Biochemist: We have a nanobody against a DUF2635 domain-containing protein from Sphingomonadaceae, with each chain numbered sequentially.

Target: MSKTRPAYIVRNFKDAGTEQRFSKGEVKPIAVGQFDDWKLAGLVREPNADELKAARLENSAEAKPA

Starting nanobody: QVQLVESGGGLVRTGGSLRLSCAASGSISSIYIVKWYRQAPGLQREWIATIFGNGNRFYASSVEGRFTGSRENEETVYLYLNNLEPEDTAVYYCEVILGSNRRSYWGQGTQVTVSS

The predicted pose of the binder on its target:
């Protein structure tokens, strides 16, 4: 079972292995085992509370206005 | 007392290619992460690529598709620079992080000059 955690993308980059592109400012789930490596490489950091809240709203099946 | 030596820079024409290398000098265990940067005169140092010891590779959007990093052995990593443009003129640096101590080590840089 693979666990993920949210990561804040700190710069625009491409992962050559997956061909996935990442844009600065996104919050994306990444594998827990990768997080420390990507943070050390300067690609991600922990999102703050506001960033997490915004990301969870984007992940819901429907966005609902207040 | 780990030292890194970048090499492979030089003068090339627009559209040309170079291969930069980042090699350990002295006693060094396995490289964990190699990060490549460049700095043109008067500009801030720019991150351009990261190659992990396991072979995973990540590129800044400004160079993806043109620059390719590879790991040849535990002490040497290459950066292939293709389709060079004058805007790529800079001193290129590698930064190595060792798995044994998680410390950063830097080379002195290698000059790349791209002429029209």
């Amino acid at each position: 079972m693979s666990k993920t955690r949210p990561a804040y993308i700190v710069r625009n980059f491409k992962d050559a292995g997956t061909e996935q592109r990442f844009s600065k400012g996104e919050v994306k789930p990444i594998a827990v085992g990768q997080f420390d490596d990507w943070k050390l490489a300067g690609l991600v950091r922990e999102p703050n509370a506001d960033e997490l809240k915004a990301a969870r709203l984007e992940n819901s099946a429907e966005a609902k206005p207040a | 007392q780990v030292q890194l030596v970048e090499s492979g820079g030089g003068l090339v024409r627009t559209g040309g290619s170079l291969r930069l290398s980042c090699a350990a000098s002295g006693s060094i265990s396995s490289i964990y992460i190699v990060k490549w940067y460049r700095q043109a005169p008067g500009l801030q140092r720019e991150w351009i690529a990261t190659i992990f010891g396991n072979g995973n590779r990540f590129y800044a959007s400004s160079v993806e598709g043109r620059f390719t990093g590879s790991r040849e052995n535990e002490e040497t990593v290459y950066l292939y620079l293709n389709n060079l443009e004058p805007e790529d003129t800079a001193v290129y640096y590698c930064e190595v992080i060792l798995g044994s101590n998680r410390r950063s080590y830097w080379g002195q840089g290698t000059q790349v000059t791209v002429s029209s």

How does it sit?

Structural biologist: All structures and outcomes here are computed, not measured. The binder's Y32, I33, K35, F52 and I97 meet a target helix at D37, L40 and A41. Binder W47 and F58 cover target F13 and L43, with F58 also reaching D15 and W38. Binder R57 and Y59 form backbone hydrogen bonds with target A16 and K14, and framework E64 makes salt bridges to target K14 and R21.

Biochemist: What happens in the first trial, Y32E with F58N?

Structural biologist: The pair is expected to hurt. In CDR1, Y32 hydrogen-bonds to target D37 and rests against L40, whereas glutamate puts a negative charge beside that aspartate. In CDR2, N58 loses the contact with target D15, though binder F52 gains one with W38. Charge repulsion and a smaller, polar residue at 58 could both contribute.

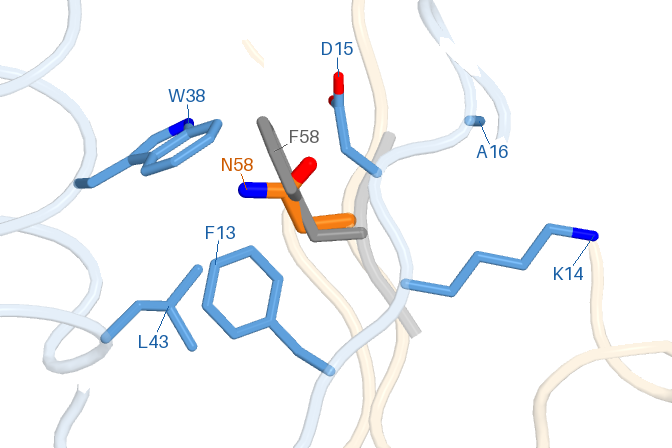
Close-up of F58N near target F13, D15, W38 and L43, with the old side chain gray, the new one orange and target residues blue. Throughout, dashed lines are the polar contacts of just the one model drawn; some don't hold up in repeat predictions, and the text doesn't count them.

Biochemist: And F52E with Y59R?

Structural biologist: They are expected to hurt badly. F52 lies against target D37 and A41, and Y59 against A16, but the variant has no reliable placement. Another acid near D37 is a plausible cause, though I can't separate the substitutions.

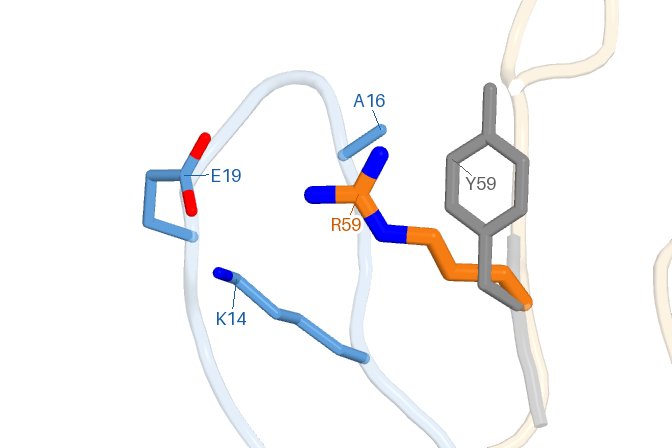
Y59R with target K14, A16 and E19.

Biochemist: What about T50F and Y59L?

Structural biologist: These are expected to hurt, and the binding mode is again uncertain. T50, in CDR2, only grazes target A41, so a ring may not fit there. Alternatively, leucine may be a poor replacement for tyrosine against A16.

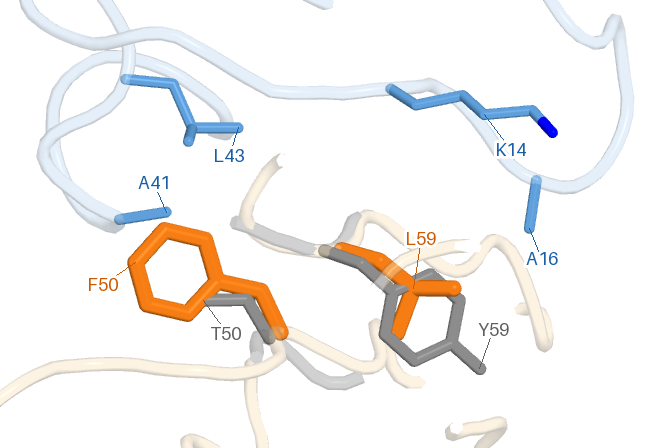
Y59L and T50F with target K14, A16, A41 and L43.

Biochemist: F52R on its own?

Structural biologist: It is expected to hurt. Arginine gains a salt bridge to target D37 but loses the contact with A41. I infer that this spot favors a nonpolar side chain, even with an acid close by.

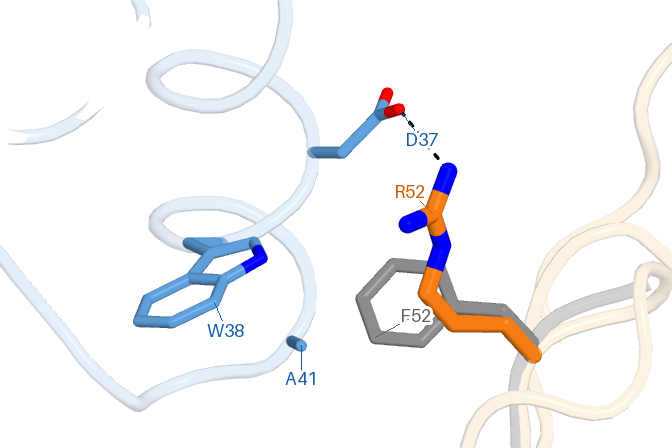
F52R with target D37, W38 and A41.

Biochemist: How do T50R and R57S fare?

Structural biologist: Together they are expected to hurt. R50 reaches target A41 and hydrogen-bonds to its backbone, while S57 keeps the backbone bond to A16. Those contacts don't explain the decline.

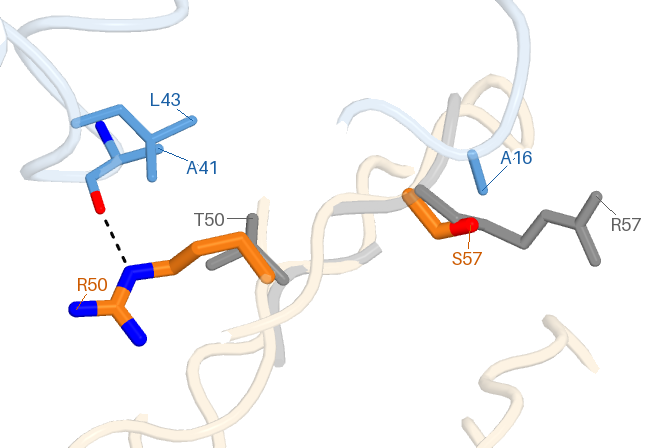
R57S and T50R with target A16, A41 and L43.

Biochemist: What does I97M do in CDR3?

Structural biologist: It is expected to make little difference. Methionine covers target L40 as isoleucine does, one hydrophobic side chain for another. Binder S61 picks up contacts with target N12 and F13, to no evident benefit.

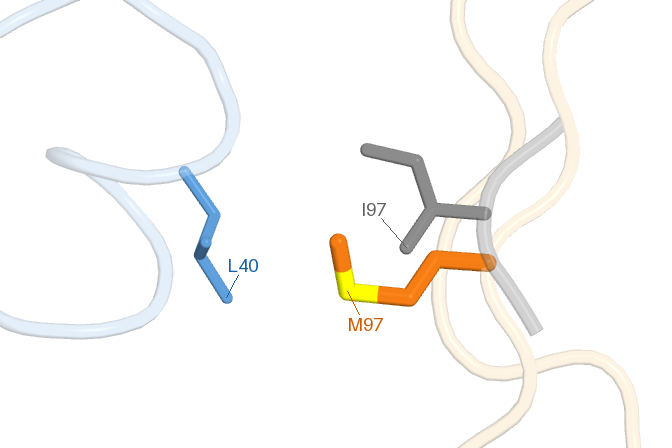
I97M with target L40.

Biochemist: And R102Y, in the same loop?

Structural biologist: No real change is expected. Arginine just brushes target L40 and tyrosine settles against it, but that adds no clear advantage. The starting nanobody remains the best design so far.

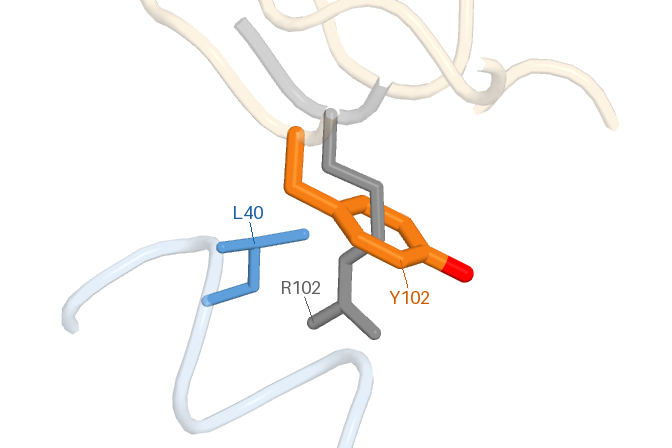
R102Y with target L40.

Biochemist: What about Y32H with F58L?

Structural biologist: This pair is expected to help. H32 keeps the hydrogen bond to target D37 but leaves L40. L58 still touches target F13, D15, W38 and L43, so this largely hydrophobic patch doesn't need a ring. Binder N56 gains a hydrogen bond to D15, F52 reaches W38, and K35 moves its backbone bond from L40 to A41. Neither substitution can take sole credit, and both carry forward.

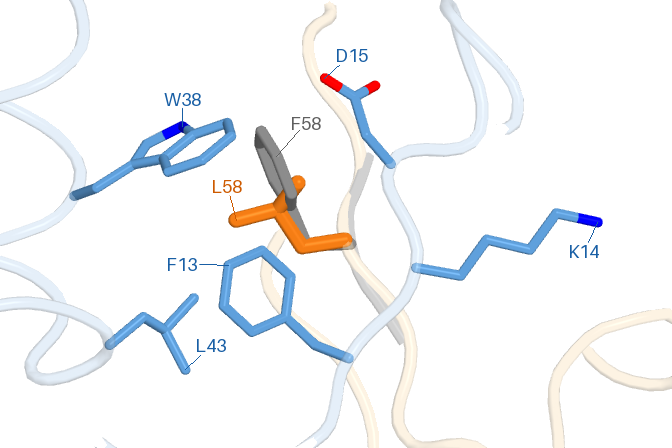
F58L with target F13, K14, D15, W38 and L43.

Biochemist: On that background, F52I?

Structural biologist: It is expected to help, giving a new best design so far. Isoleucine touches only target D37, giving up W38 and A41. However, binder I33 now meets D37, T50 meets A41, and K35 bonds to the L40 backbone again. A smaller nonpolar residue may let its neighbors settle against the helix.

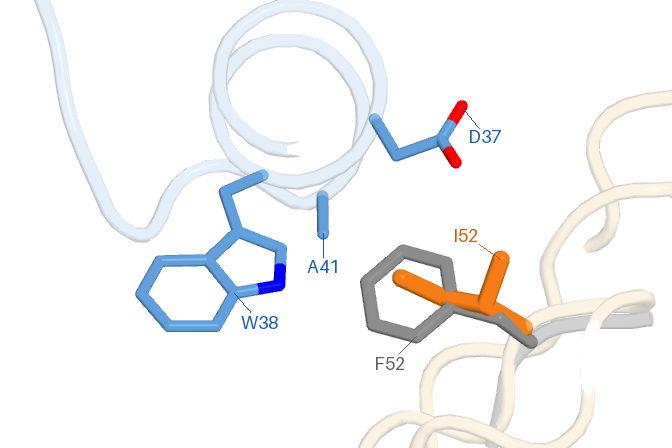
F52I with target D37, W38 and A41.

Biochemist: N56Q with R57K?

Structural biologist: They are expected to be neutral, and aren't kept. In CDR2, N56 hydrogen-bonds to target D15 and W38, and the longer glutamine retains only the W38 bond. K57 preserves the link to A16, as a backbone interaction allows.

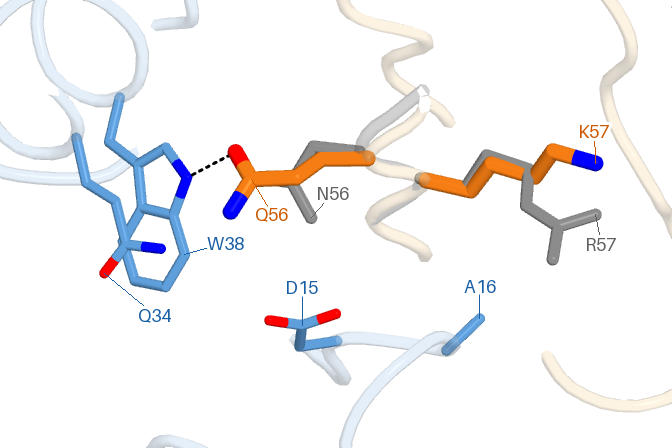
N56Q and R57K with target D15, A16, Q34 and W38.

Biochemist: How about I33F in CDR1?

Structural biologist: That is expected to hurt considerably. Isoleucine lies against target D37 and L40, while phenylalanine touches L40 and A41 instead. Both are hydrophobic, so I suspect the bulky ring fits poorly against the helix.

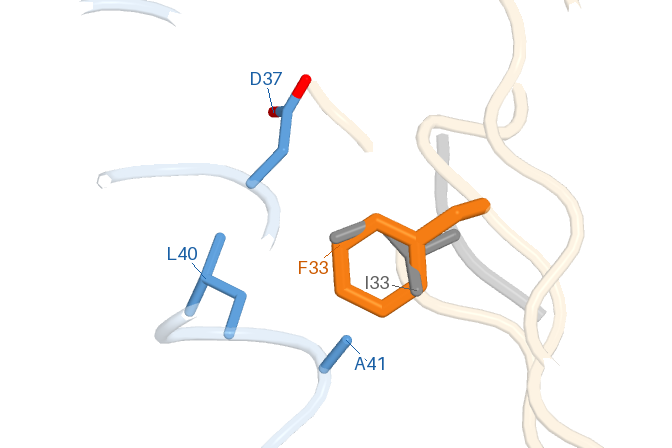
I33F with target D37, L40 and A41.

Biochemist: Next come S30A, H32K, N56S and L98I together.

Structural biologist: The set is expected to hurt. K32 replaces the hydrogen bond to target D37 with a salt bridge. S56 keeps its bond to W38 but loses the snug contact with that ring and the bond to D15. Binder positions 30 and 98 make no lasting contact either way. The cause isn't isolated, but the salt bridge doesn't secure a gain.

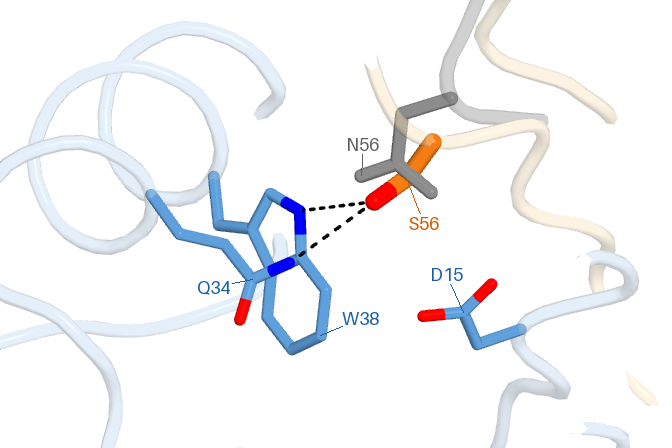
N56S with target D15, Q34 and W38.

Biochemist: And I28G, N54T, N56S and R102L?

Structural biologist: They are expected to leave things about level. Here S56 both bonds to and rests on target W38, again without the D15 bond. Binder position 28 stays clear of the target, T54 loses a faint touch on D37, and L102 only skims L40. Binder K35 also loses its bond to L40, and T50 its contact with A41. Serine at 56 seems tolerable, at least in this company.

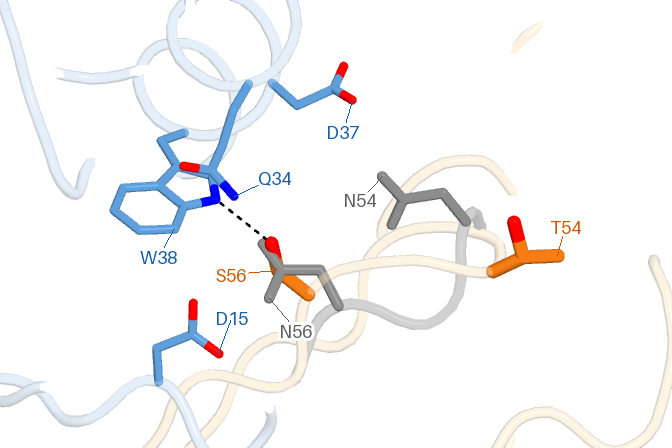
N56S and N54T with target D15, Q34, D37 and W38.

Biochemist: What if I33F comes with L58W?

Structural biologist: The combination is expected to hurt severely. F33 adds a contact with target A41, W58 keeps leucine's partners and hydrogen-bonds to D15, and binder S61 reaches N12. Yet the bonds from binder H32 to D37 and N56 to W38 disappear, perhaps through crowding. I33F alone already does great harm, so tryptophan's share is unclear.

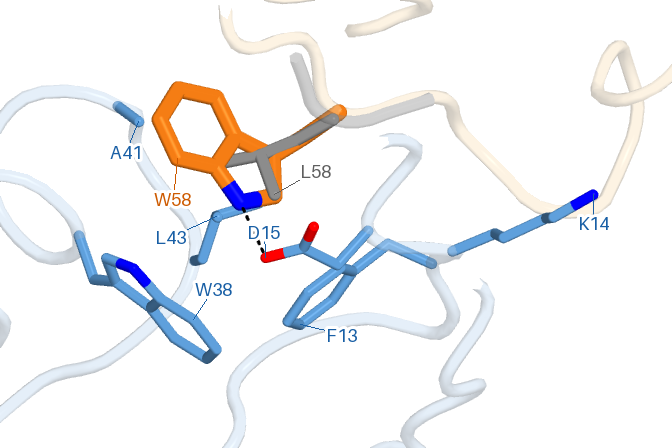
L58W with target F13, K14, D15, W38, A41 and L43.

Biochemist: What about T50S, I52M, L58R and I97Y?

Structural biologist: These are expected to hurt greatly, with no dependable model of the complex. The original residues touch target A41, D37, the F13 patch and L40, respectively. A charge on that patch is one suspect, but any of the substitutions could matter.

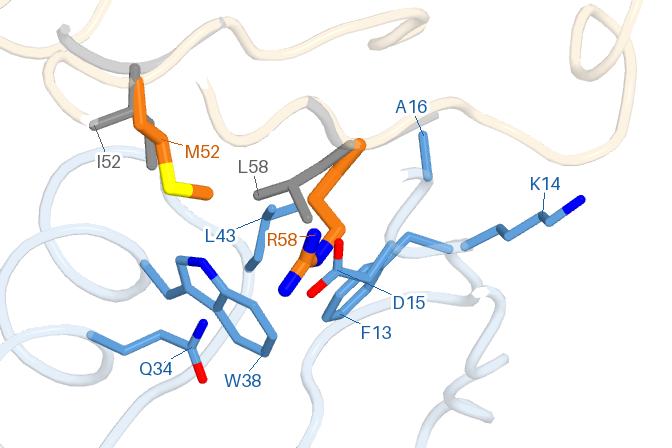
L58R and I52M, laid onto the earlier design's pose, with target residues including F13, D15, W38 and L43.

Biochemist: L58N by itself?

Structural biologist: It is expected to hurt. Asparagine still touches target F13 and L43, but trades leucine's close fit against D15 and W38 for hydrogen bonds. At nearly the same size, this suggests nonpolar coverage is worth more here than polar bonding.

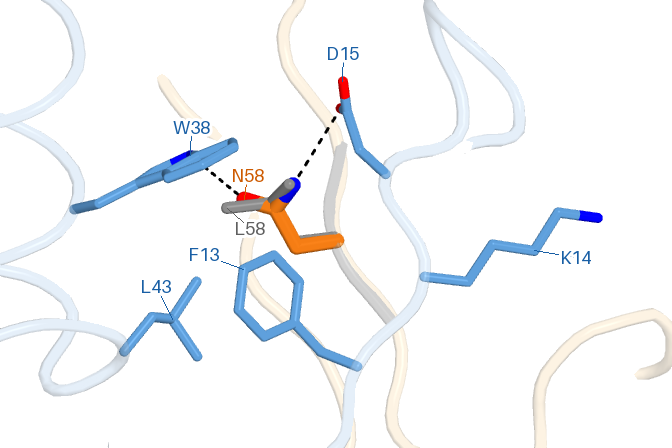
L58N with target F13, K14, D15, W38 and L43.

Biochemist: And L58D?

Structural biologist: That is expected to hurt a great deal, and the placement becomes uncertain. In leucine's spot, aspartate would bury a charge among target F13, W38 and L43, next to the like-charged D15. That probably explains the damage.

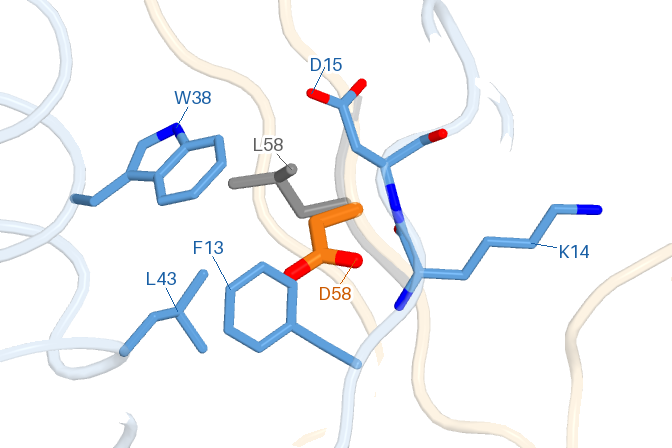
L58D, laid onto the earlier design's pose, with target F13, K14, D15, W38 and L43.

Biochemist: How does I33R do with L58W?

Structural biologist: They are expected to hurt heavily, and no trustworthy arrangement emerges. Both enlarge compact hydrophobic residues, I33 against target D37 and L40, and L58 on the F13 patch. Crowding is plausible, but I can't assign it to either.

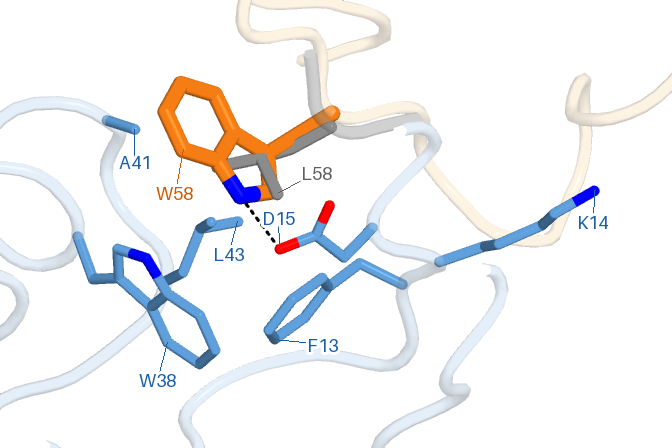
L58W with target F13, K14, D15, W38, A41 and L43.

Biochemist: What about I28D, H32Y, K35M and R102L?

Structural biologist: This set is expected to help, and it carries forward. The restored Y32 hydrogen-bonds to target D37 and also leans against it. In CDR1, M35 keeps the contact with A41 but gives up lysine's bond to the L40 backbone. L102 leaves L40, and position 28 remains out of contact. Removing a charge beside nonpolar A41 may be favorable, though no substitution is isolated.

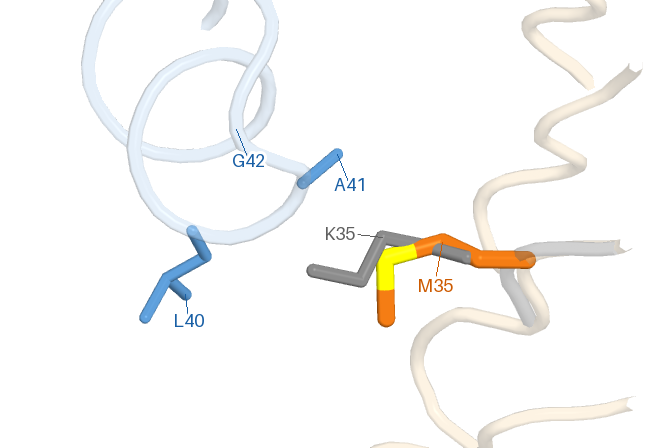
K35M with target L40, A41 and G42.

Biochemist: Which design is best overall?

Structural biologist: That one, which differs from the start by I28D, K35M, F52I, F58L and R102L. It is predicted to bind far better, with a confidently modelled interface.

Final nanobody: QVQLVESGGGLVRTGGSLRLSCAASGSDSSIYIVMWYRQAPGLQREWIATIIGNGNRLYASSVEGRFTGSRENEETVYLYLNNLEPEDTAVYYCEVILGSNLRSYWGQGTQVTVSS

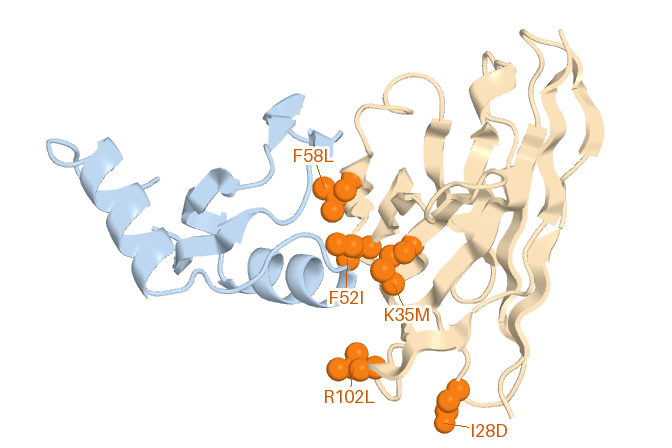
The whole final complex, with the target pale blue, the binder pale orange and side chains that differ from the start as orange spheres.

Biochemist: So what does this target want from a binder?

Structural biologist: The predictions favor compact hydrophobic side chains: leucine at binder 58 over target F13, W38 and L43, and isoleucines at 33 and 52 against the helix. Binder 97 accepts isoleucine or methionine against L40. Methionine at 35 and tyrosine or histidine at 32, bonding to D37, appear in improved designs, though only alongside other changes.

The best design also keeps W47 against target R11, F13 and L43, the hydrogen bond from 56 to W38, the backbone bonds from 57 and 59, and E64's salt bridges. Of these, positions 56 and 57 tolerate some variation.

The predictions disfavor asparagine or aspartate at 58, phenylalanine at 33 and arginine at 52, and less certainly any charge at 32 or acid at 52. On this surface, an added salt bridge or hydrogen bond is not expected to make up for a poorer nonpolar fit.